Interviewer: A proline flanked by glycines sits amid a row of loops on our target, a putative auto-transporter adhesin head GIN domain-containing protein from the Telluria group.

The target sequence, possibly a single domain, is: MKNLHAAALASTLLLAAATAPAPAADKQDNSYGSETRTVAAFSGINLIGPFHVIVTPDAGNTIELSGPRGQFADIETSVNGDTLTVRQPRKEHHGWQFHLSFGKDSQRELVVRISAANLKSLRNAGSGDVELQRYQGQQLSLVSDGPGDITASGKVGALSVTANGSGDLDLRALQSASLNLQMNGPGDVEASGVTQELNLVVNGAGDLDIGDIRANRVSAALHGPGNVALRGSANEIRAEVYGSGDLEACSLSTGAASAVLRGPGEACLAGHIKKLDAEVHGSGDLTVRGLEAQNVRARLAGPGNMILSGTTVALSAQVSGSGELDARQLCARQSDVTVHGPGNAVVAVADKLDANRSRLVTYHR

The helical minibinder starts as: HEELKKDFKKKMKEFFQQLDDDELEELAKSPEMKELMLESYQEMAEILREKNDEKAKEKLKEAFQYFKQQVYKFLESR

Computed backbone of the complex, before any changes:
């Protein structure tokens, strides 16, 4: 037991005598330059700082700092487990004085270029912007926790995105087979090219725009005031609108639709819809176009309206609130419509003897 | 009221950009501050139901000032 004590003392004395602090005078050197660091292997990146970051799929586990040489010593780079952390410690800068010129300093900005051949996760918690270039992989997790923006390009199998901060995400050049997206902040997200599954949950105030969808299934849950716009095609959509944000999916051609509106938010659905199950309990309106259905089930239980157009074999509708079911443009061969409250329903009913004839029927209590 | 929503989001983004990166990390780690942000978005949604734009603008200004005050209180306690 005494030998551990003696060995510890000898090691401490030797290390203390050999170490010298980095020169502080280099912080005043504004000359442009670069510095390359090689790090242990990593599959995750965690970013905490105001610096601009570029991530590429290159091999070598390298980090290149480019910019004013005096700033390089402030950038800590370390690998713990499988995660590379790049950060700028607060204590070496007096915060608000340092930020006085941040809007005008983009041309003198410190750039951090990271070579990441095996990347599986990227978190930006800082104020600097991040570019993920030419990604190729089976799965990727993107997390935005700060005000810095994320831009990404490439192709991924399973993409998971969590947007908690105020930074915007531009993912329009990043194609995915599946996208699982959770938006909890005020930052906006733009995406494109989902080819199998799209699952989204919007809790925050940020807006979401997803184009070029070619998916089997879309699931959308809107709980906050953020708006969602979807474009492309899907075999089916399940939409739940609980908050005040709107779902604009009338540019998404879908074959089956399920929609529940419980708040003041509105929704628009379209396509060659073969089956519809729709419920409106809140004050928002639901519009559904392009019905070519066997069955339409509609429930209207509040002051909001439901507007349906197209054709169906069977319509089953219940109106129990003060809203209107407007199905003037929905020709139904058979209808079962019940109105329990002060609202109404207007339905176009096909003549059983002549399918080319229809008449408007108004239901009220 | 889309313009009011955009202005509120811009002010939120500008506020977070004024914080240093240690402060941003403390906010990102805190479940209390995540809950405060979600509550603020729900309050904005309620305020945007107000049809009088000047009333909505005043209420959004008050909500934003309260949000900032709570964030500064949290950061000062650290």
């Amino acid at each position: 037991m005494k030998n551990l004590h003696a060995a510890a003392l000898a090691s401490t004395l030797l290390l203390a005598a050999a170490t010298a602090p980095a020169p502080a005078a280099d912080k005043q050197d504004n000359s442009y330059g670069s510095e390359t660091r090689t790090v242990a292997a990593f599959s995750g990146i965690n970013l905490i700082g105001p610096f601009h970051v570029i991530v590429t799929p290159d091999a070598g586990n390298t980090i290149e700092l480019s910019g004013p040489r005096g700033q390089f010593a402030d950038i800590e780079t370390s690998v713990n487990g499988d995660t590379l952390t790049v950060r700028q410690p607060r204590k070496e800068h007096h915060g608000w004085q340092f930020h006085l010129s941040f809007g005008k300093d983009s041309q003198r900005e410190l750039v951090v270029r990271i070579s990441a051949a095996n990347l599986k996760s990227l978190r930006n918690a800082g104020s600097g912007d991040v570019e993920l270039q030419r990604y190729q992989g089976q799965q990727l997790s993107l997390v935005s926790d700060g005000p810095g923006d994320i831009t990404a390009s490439g192709k991924v199998g399973a993409l998971s995105v969590t947007a908690n901060g105020s930074g915007d995400l531009d993912l329009r050049a990043l194609q995915s087979a599946s996208l699982n997206l959770q938006m909890n902040g005020p930052g906006d997200v733009e995406a494109s090219g989902v080819t199998q599954e799209l699952n989204l949950v919007v809790n925050g105030a940020g807006d979401l725009d997803i184009g070029d969808i070619r998916a089997n299934r879309v699931s959308a849950a809107l709980h906050g005031p953020g708006n969602v716009a979807l474009r492309g095609s899907a075999n089916e959509i399940r939409a739940e609108v609980y908050g005040s944000g709107d779902l604009e999916a009338c540019s998404l051609s879908t074959g089956a639709a399920s929609a529940v509106l419980r708040g003041p938010g509105e929704a628009c659905l379209a396509g060659h819809i073969k089956k519809l199950d729709a419920e409106v309990h809140g004050s928002g309106d639901l519009t559904v176009r392009g019905l070519e259905a066997q069955n339409v089930r509609a429930r209207l239980a509040g002051p909001g309206n439901m507007i349906l157009s197209g054709t169906t074999v069977a319509l089953s509708a219940q109106v129990s609130g003060s809203g209107e079911l407007d199905a003037r443009q929905l020709c139904a061969r058979q209808s079962d419509v019940t109105v329990h409250g002060p609202g109404n329903a207007v339905v176009a009913v096909a003549d059983k003897l002549d399918a080319n004839r229809s008449r408007l029927v108004t239901y009220h209590r | 009221h889309e313009e009011l929503k955009k202005d509120f989001k811009k002010k939120m983004k500008e506020f977070f950009q004024q914080l240093d990166d240690d402060e941003l990390e403390e906010l990102a780690k805190s479940p209390e501050m995540k809950e405060l942000m979600l509550e603020s978005y729900q309050e904005m949604a309620e305020i945007l139901r107000e049809k009088n734009d000047e009333k909505a603008k005043e209420k959004l200004k008050e909500a934003f000032q309260y949000f900032k005050q709570q964030v500064y209180k949290f950061l000062e306690s650290r």

Where do they meet?

Designer: That proline is target P186, and the binder lies across it and the neighbouring loops. Every structure and outcome here is computed, and none comes from a binding experiment.

Interviewer: What does L38F+A45H do? Binder L38 rests on target N184 and N203, and A45 on target P225.

Designer: It ranks lower, so the starting sequence remains the working design. The variant has no reliable placement, leaving no contacts to explain the drop, though both larger side chains might crowd the loops.

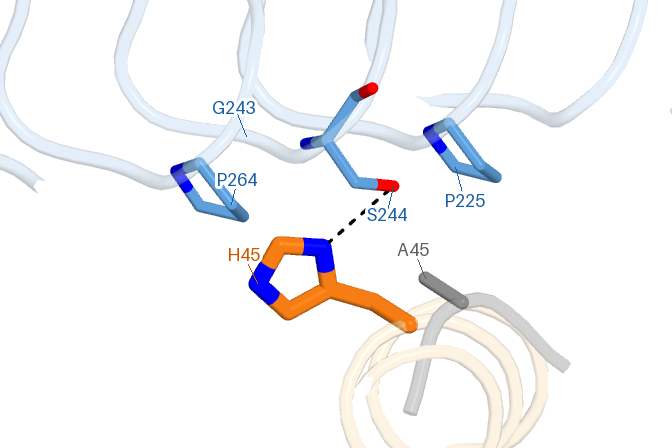
A45H beside target P225, S244 and P264, with the old side chain gray, the new one orange and target residues blue. The close-ups each come from a single predicted structure, whose polar contacts are dashed; the text goes by what most predictions agree on, which may be fewer bonds.

Interviewer: And K13H+D22E? Binder K13 touches target S166 and forms a salt bridge with D168, while D22 hydrogen-bonds to the backbone of target R90.

Designer: This is expected to enhance affinity greatly, and becomes the working design. H13 sits against target P147 and S166, hydrogen-bonding to the serine's side chain and backbone. E22 has no persistent contact here. A compact, polar ring plausibly suits this loop better than a flexible lysine, although neither mutation is tested alone.

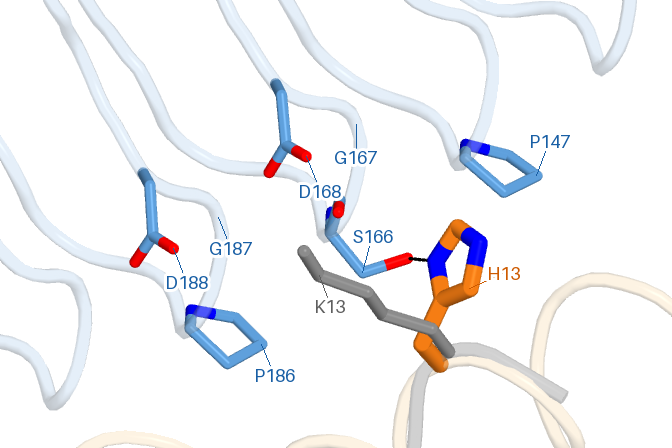
K13H near target P147, S166 and D168.

Interviewer: What about E2D+K5R+Y41M? Binder E2 hydrogen-bonds to target N227, K5 engages target D207 and the P225 backbone, and Y41 spans target G185, P186, G204, A205 and P225.

Designer: It ranks higher, and all three mutations carry forward. D2 keeps its hydrogen bond. R5 retains the lysine's partners and adds a bond to the target A205 backbone, while M41 covers target G185, G204 and A205. Arginine's extra hydrogen-bond donors may help, as may methionine's ability to mould itself to shallow loops.

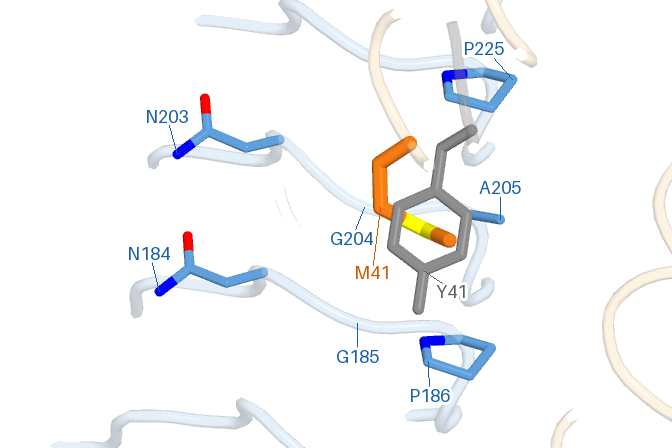
Y41M among target G185, P186, G204 and A205.

Interviewer: How does H13S+D21M fare? Binder H13 holds target S166 and P147, and D21 lies against target G49 and P50.

Designer: It is predicted to impair binding severely, and is dropped. S13 only grazes target S166, while M21 keeps the aspartate's neighbours. Serine is probably too short to replace the ring, though losing the charge at binder position 21 could also matter.

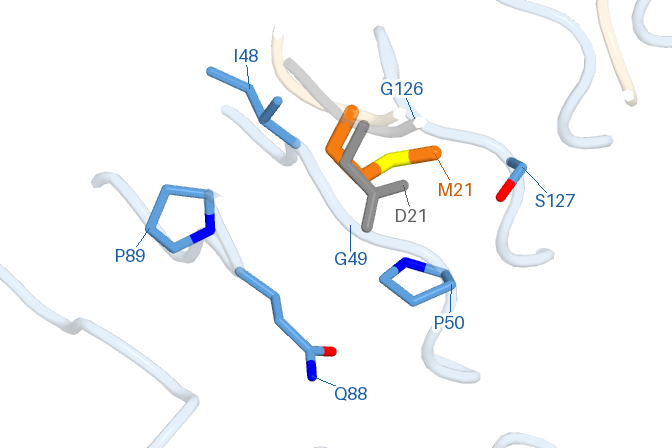
D21M beside target G49, P50 and S127.

Interviewer: Take H13K+Q17K+A28G. Alongside H13's hold on target S166, binder Q17 brushes target P147 and A28 touches target D145.

Designer: That ranks lower, so the working design stands. K13 forms salt bridges with target D168 and D188 but lacks the hydrogen bonds to S166. K17 stays marginal, and the G28 backbone bonds to target R123. Charge pairing may be a poor substitute for histidine's fit, and glycine may loosen the second helix.

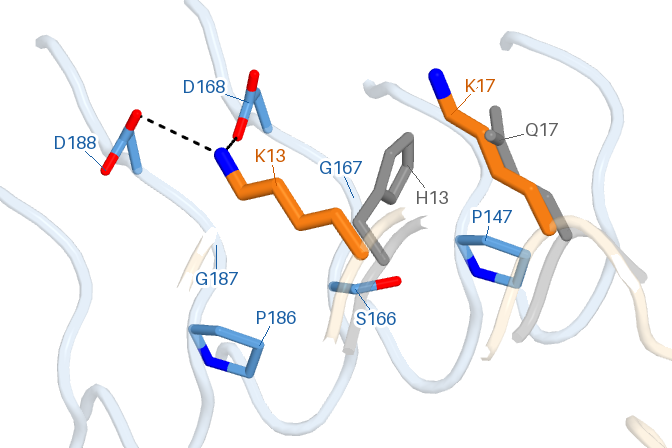
H13K+Q17K near target P147, S166, D168 and D188.

Interviewer: What happens with D20E+L38F+M41Y? Binder D20 has no stable partner, L38 meets target N184 and N203, and M41 covers target G185, G204 and A205.

Designer: Predicted affinity falls sharply, and nothing is kept. E20 reaches target R90 and Y41 regains its broad footprint, but F38 loses target N184, and binder D2 and R5 lose hydrogen bonds. The two aromatic rings may shift the binder at the first helix's expense.

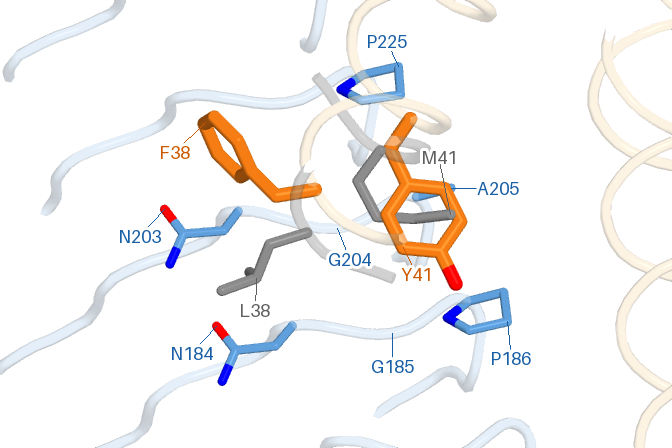
L38F+M41Y near target N184, P186, N203 and A205.

Interviewer: And D21Q+A28Q+M41T? Binder D21 touches target G49 and P50, A28 touches target D145, and M41 lies between the target's G185 and A205 loops.

Designer: The variant ranks far lower and is set aside. Q21 bonds to the target backbone at G49, and Q28 at A125 and D145. However, T41 meets target G204 and P225 instead of reaching G185, and binder M12 leaves target P186. The new hydrogen bonds apparently cannot repay the lost central packing.

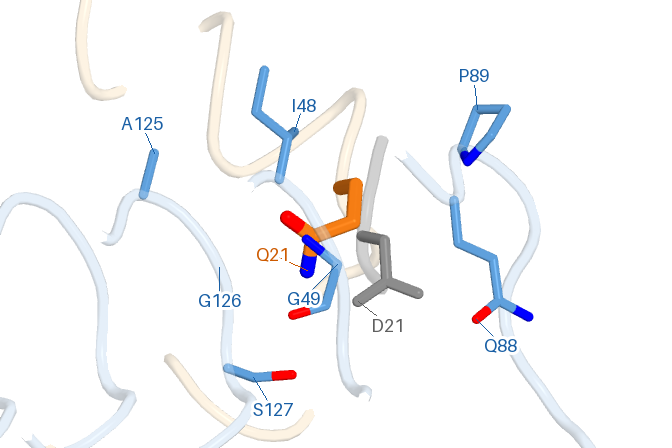
D21Q beside target I48, G49 and S127.

Interviewer: Consider K9M+H13S+R49K. Binder K9 forms salt bridges with target D188 and D207, H13 bonds to target S166, and binder R49 leans on target P264.

Designer: It is expected to reduce affinity greatly, so the working design stays. The modelled arrangement is too uncertain to read contacts from. Removing both the lysine's charge and the histidine's ring is a plausible cause.

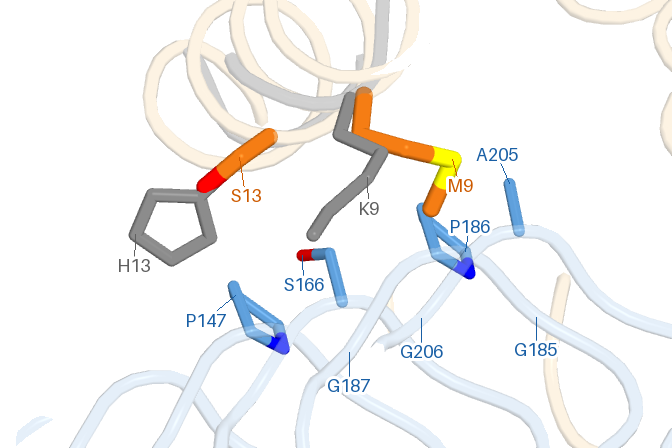
K9M+H13S laid onto the working design's pose, near target P147, S166 and P186.

Interviewer: What of D20S+A45G? Binder D20 lacks a regular contact, and A45 sits against target G224 and P225.

Designer: The ranking is essentially unchanged, and the variant is not adopted. S20 also finds no partner, G45 skims target P225 and S244, and binder M41 gains target P186. Neither original side chain seems essential.

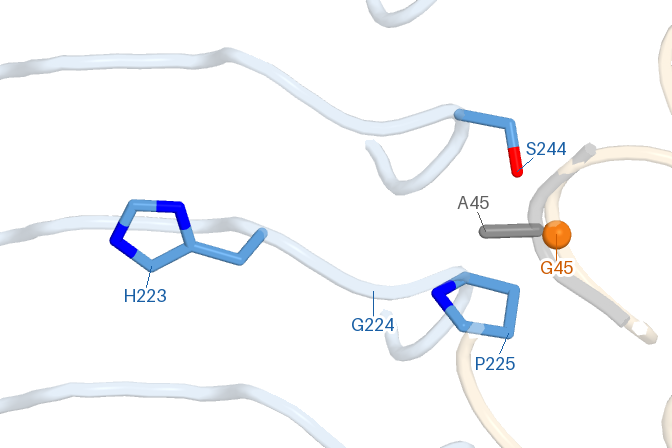
A45G near target G224, P225 and S244.

Interviewer: How about K9F+L24F+E25Q? Binder K9 pairs with target D188 and D207, L24 touches target P147, and E25 rests on target I48 while pairing with R87.

Designer: It ranks much lower and is discarded. No dependable pose emerges, so any reason is conjecture. Phenylalanine, like methionine before it, would deprive the target aspartates of their lysine partner.

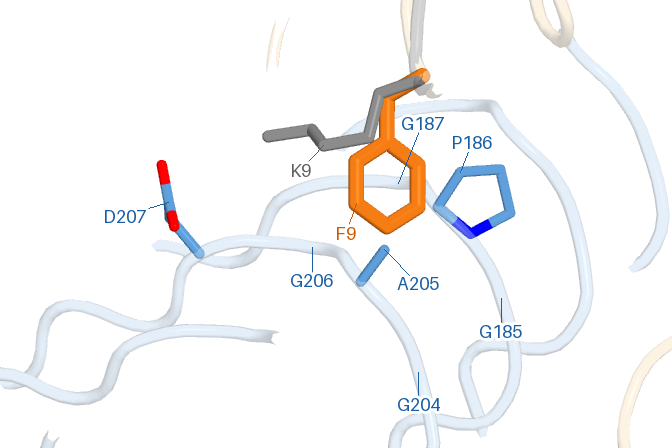
K9F laid onto the working design's pose, near target P186, A205 and D207.

Interviewer: And K6Q+E25Y+A45G? Binder K6 scarcely reaches target D207, E25 meets target I48 and R87, and A45 meets target G224 and P225.

Designer: This is predicted to improve binding, and becomes the working design. Q6 hydrogen-bonds to target D207, Y25 keeps target I48 without the salt bridge, and G45 makes only glancing contact. Binder D21 also gains a bond to the target S127 backbone. Since A45G appears in a neutral variant too, the benefit more likely involves Q6 or Y25.

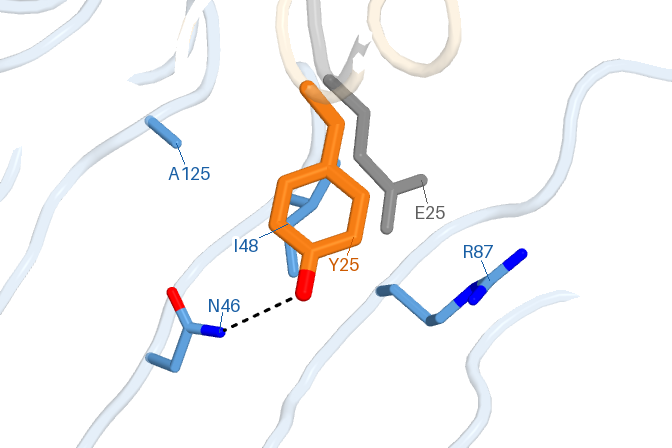
E25Y beside target N46, I48 and R87.

Interviewer: What does H13V+M37T+M41Q do? Binder H13 bonds to target S166, while M37 and M41 both cover target G185 and P186.

Designer: A large loss of affinity is expected, and none of it carries forward. The binder's position is unresolved, so the contacts offer no explanation. Valine's side chain cannot hydrogen-bond, and the polar replacements may cover the proline poorly.

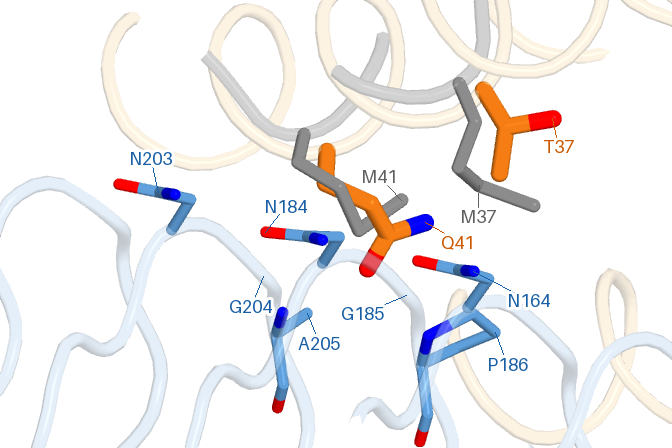
M37T+M41Q laid onto the working design's pose, near target G185, P186 and A205.

Interviewer: How does D2S+R5Y+Y25F compare? Binder D2 now only brushes target N227, R5 engages target A205, P225 and D207, and Y25 lies on target I48.

Designer: It ranks far lower, leaving the working design in place. S2 has no lasting contact, and F25 stays on target I48. Y5 hydrogen-bonds to target D207 and the A205 and P225 backbones, but cannot form a salt bridge. Binder K34 also loses its pairing with target D145. Lost charge pairing is a likely cause, though the mutations are not separated.

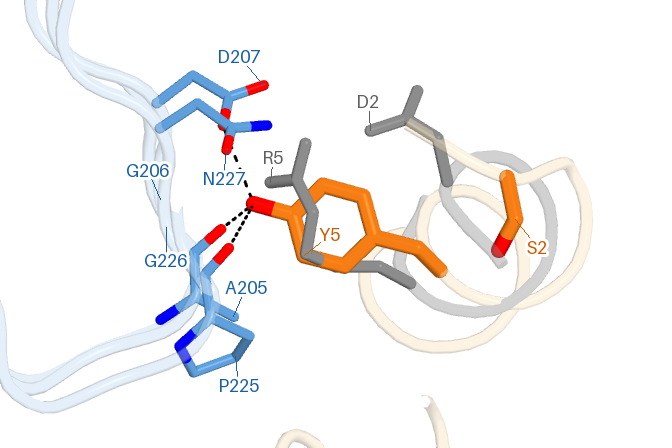
D2S+R5Y near target A205, D207, P225 and N227.

Interviewer: Which design ranks highest overall?

Designer: The one carrying E2D+K5R+K6Q+K13H+D22E+E25Y+Y41M+A45G. It ranks far above the start, with a confidently predicted interface.

Its sequence is: HDELRQDFKKKMHEFFQQLDDEELYELAKSPEMKELMLESMQEMGEILREKNDEKAKEKLKEAFQYFKQQVYKFLESR

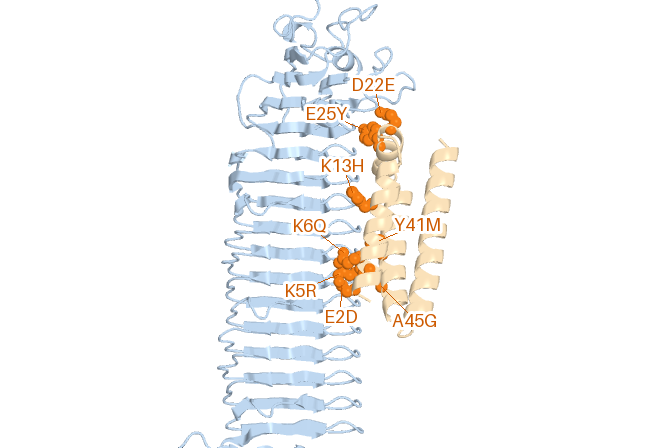
The whole final complex, with the target pale blue, the binder pale orange and side chains that differ from the start as orange spheres.

Interviewer: So what does this target want from a binder?

Designer: The predictions favor positive charge facing the target's aspartates: binder R5 at D207 and K9 at both D188 and D207, with Q6 hydrogen-bonding alongside. They favor histidine at binder position 13 against target P147 and S166, and flexible, nonpolar M37 and M41 over target G185 and P186. At the edge, binder Y25 covers target I48, D21 bonds to target S127, and acidic D20 and E22 pair with target R90 and R87.

Because the mutations come in groups, the cautions are inferences. The predictions disfavor neutralizing binder positions 5 or 9, replacing H13, putting phenylalanine at 38, or exchanging M41 for a bulky aromatic or polar side chain.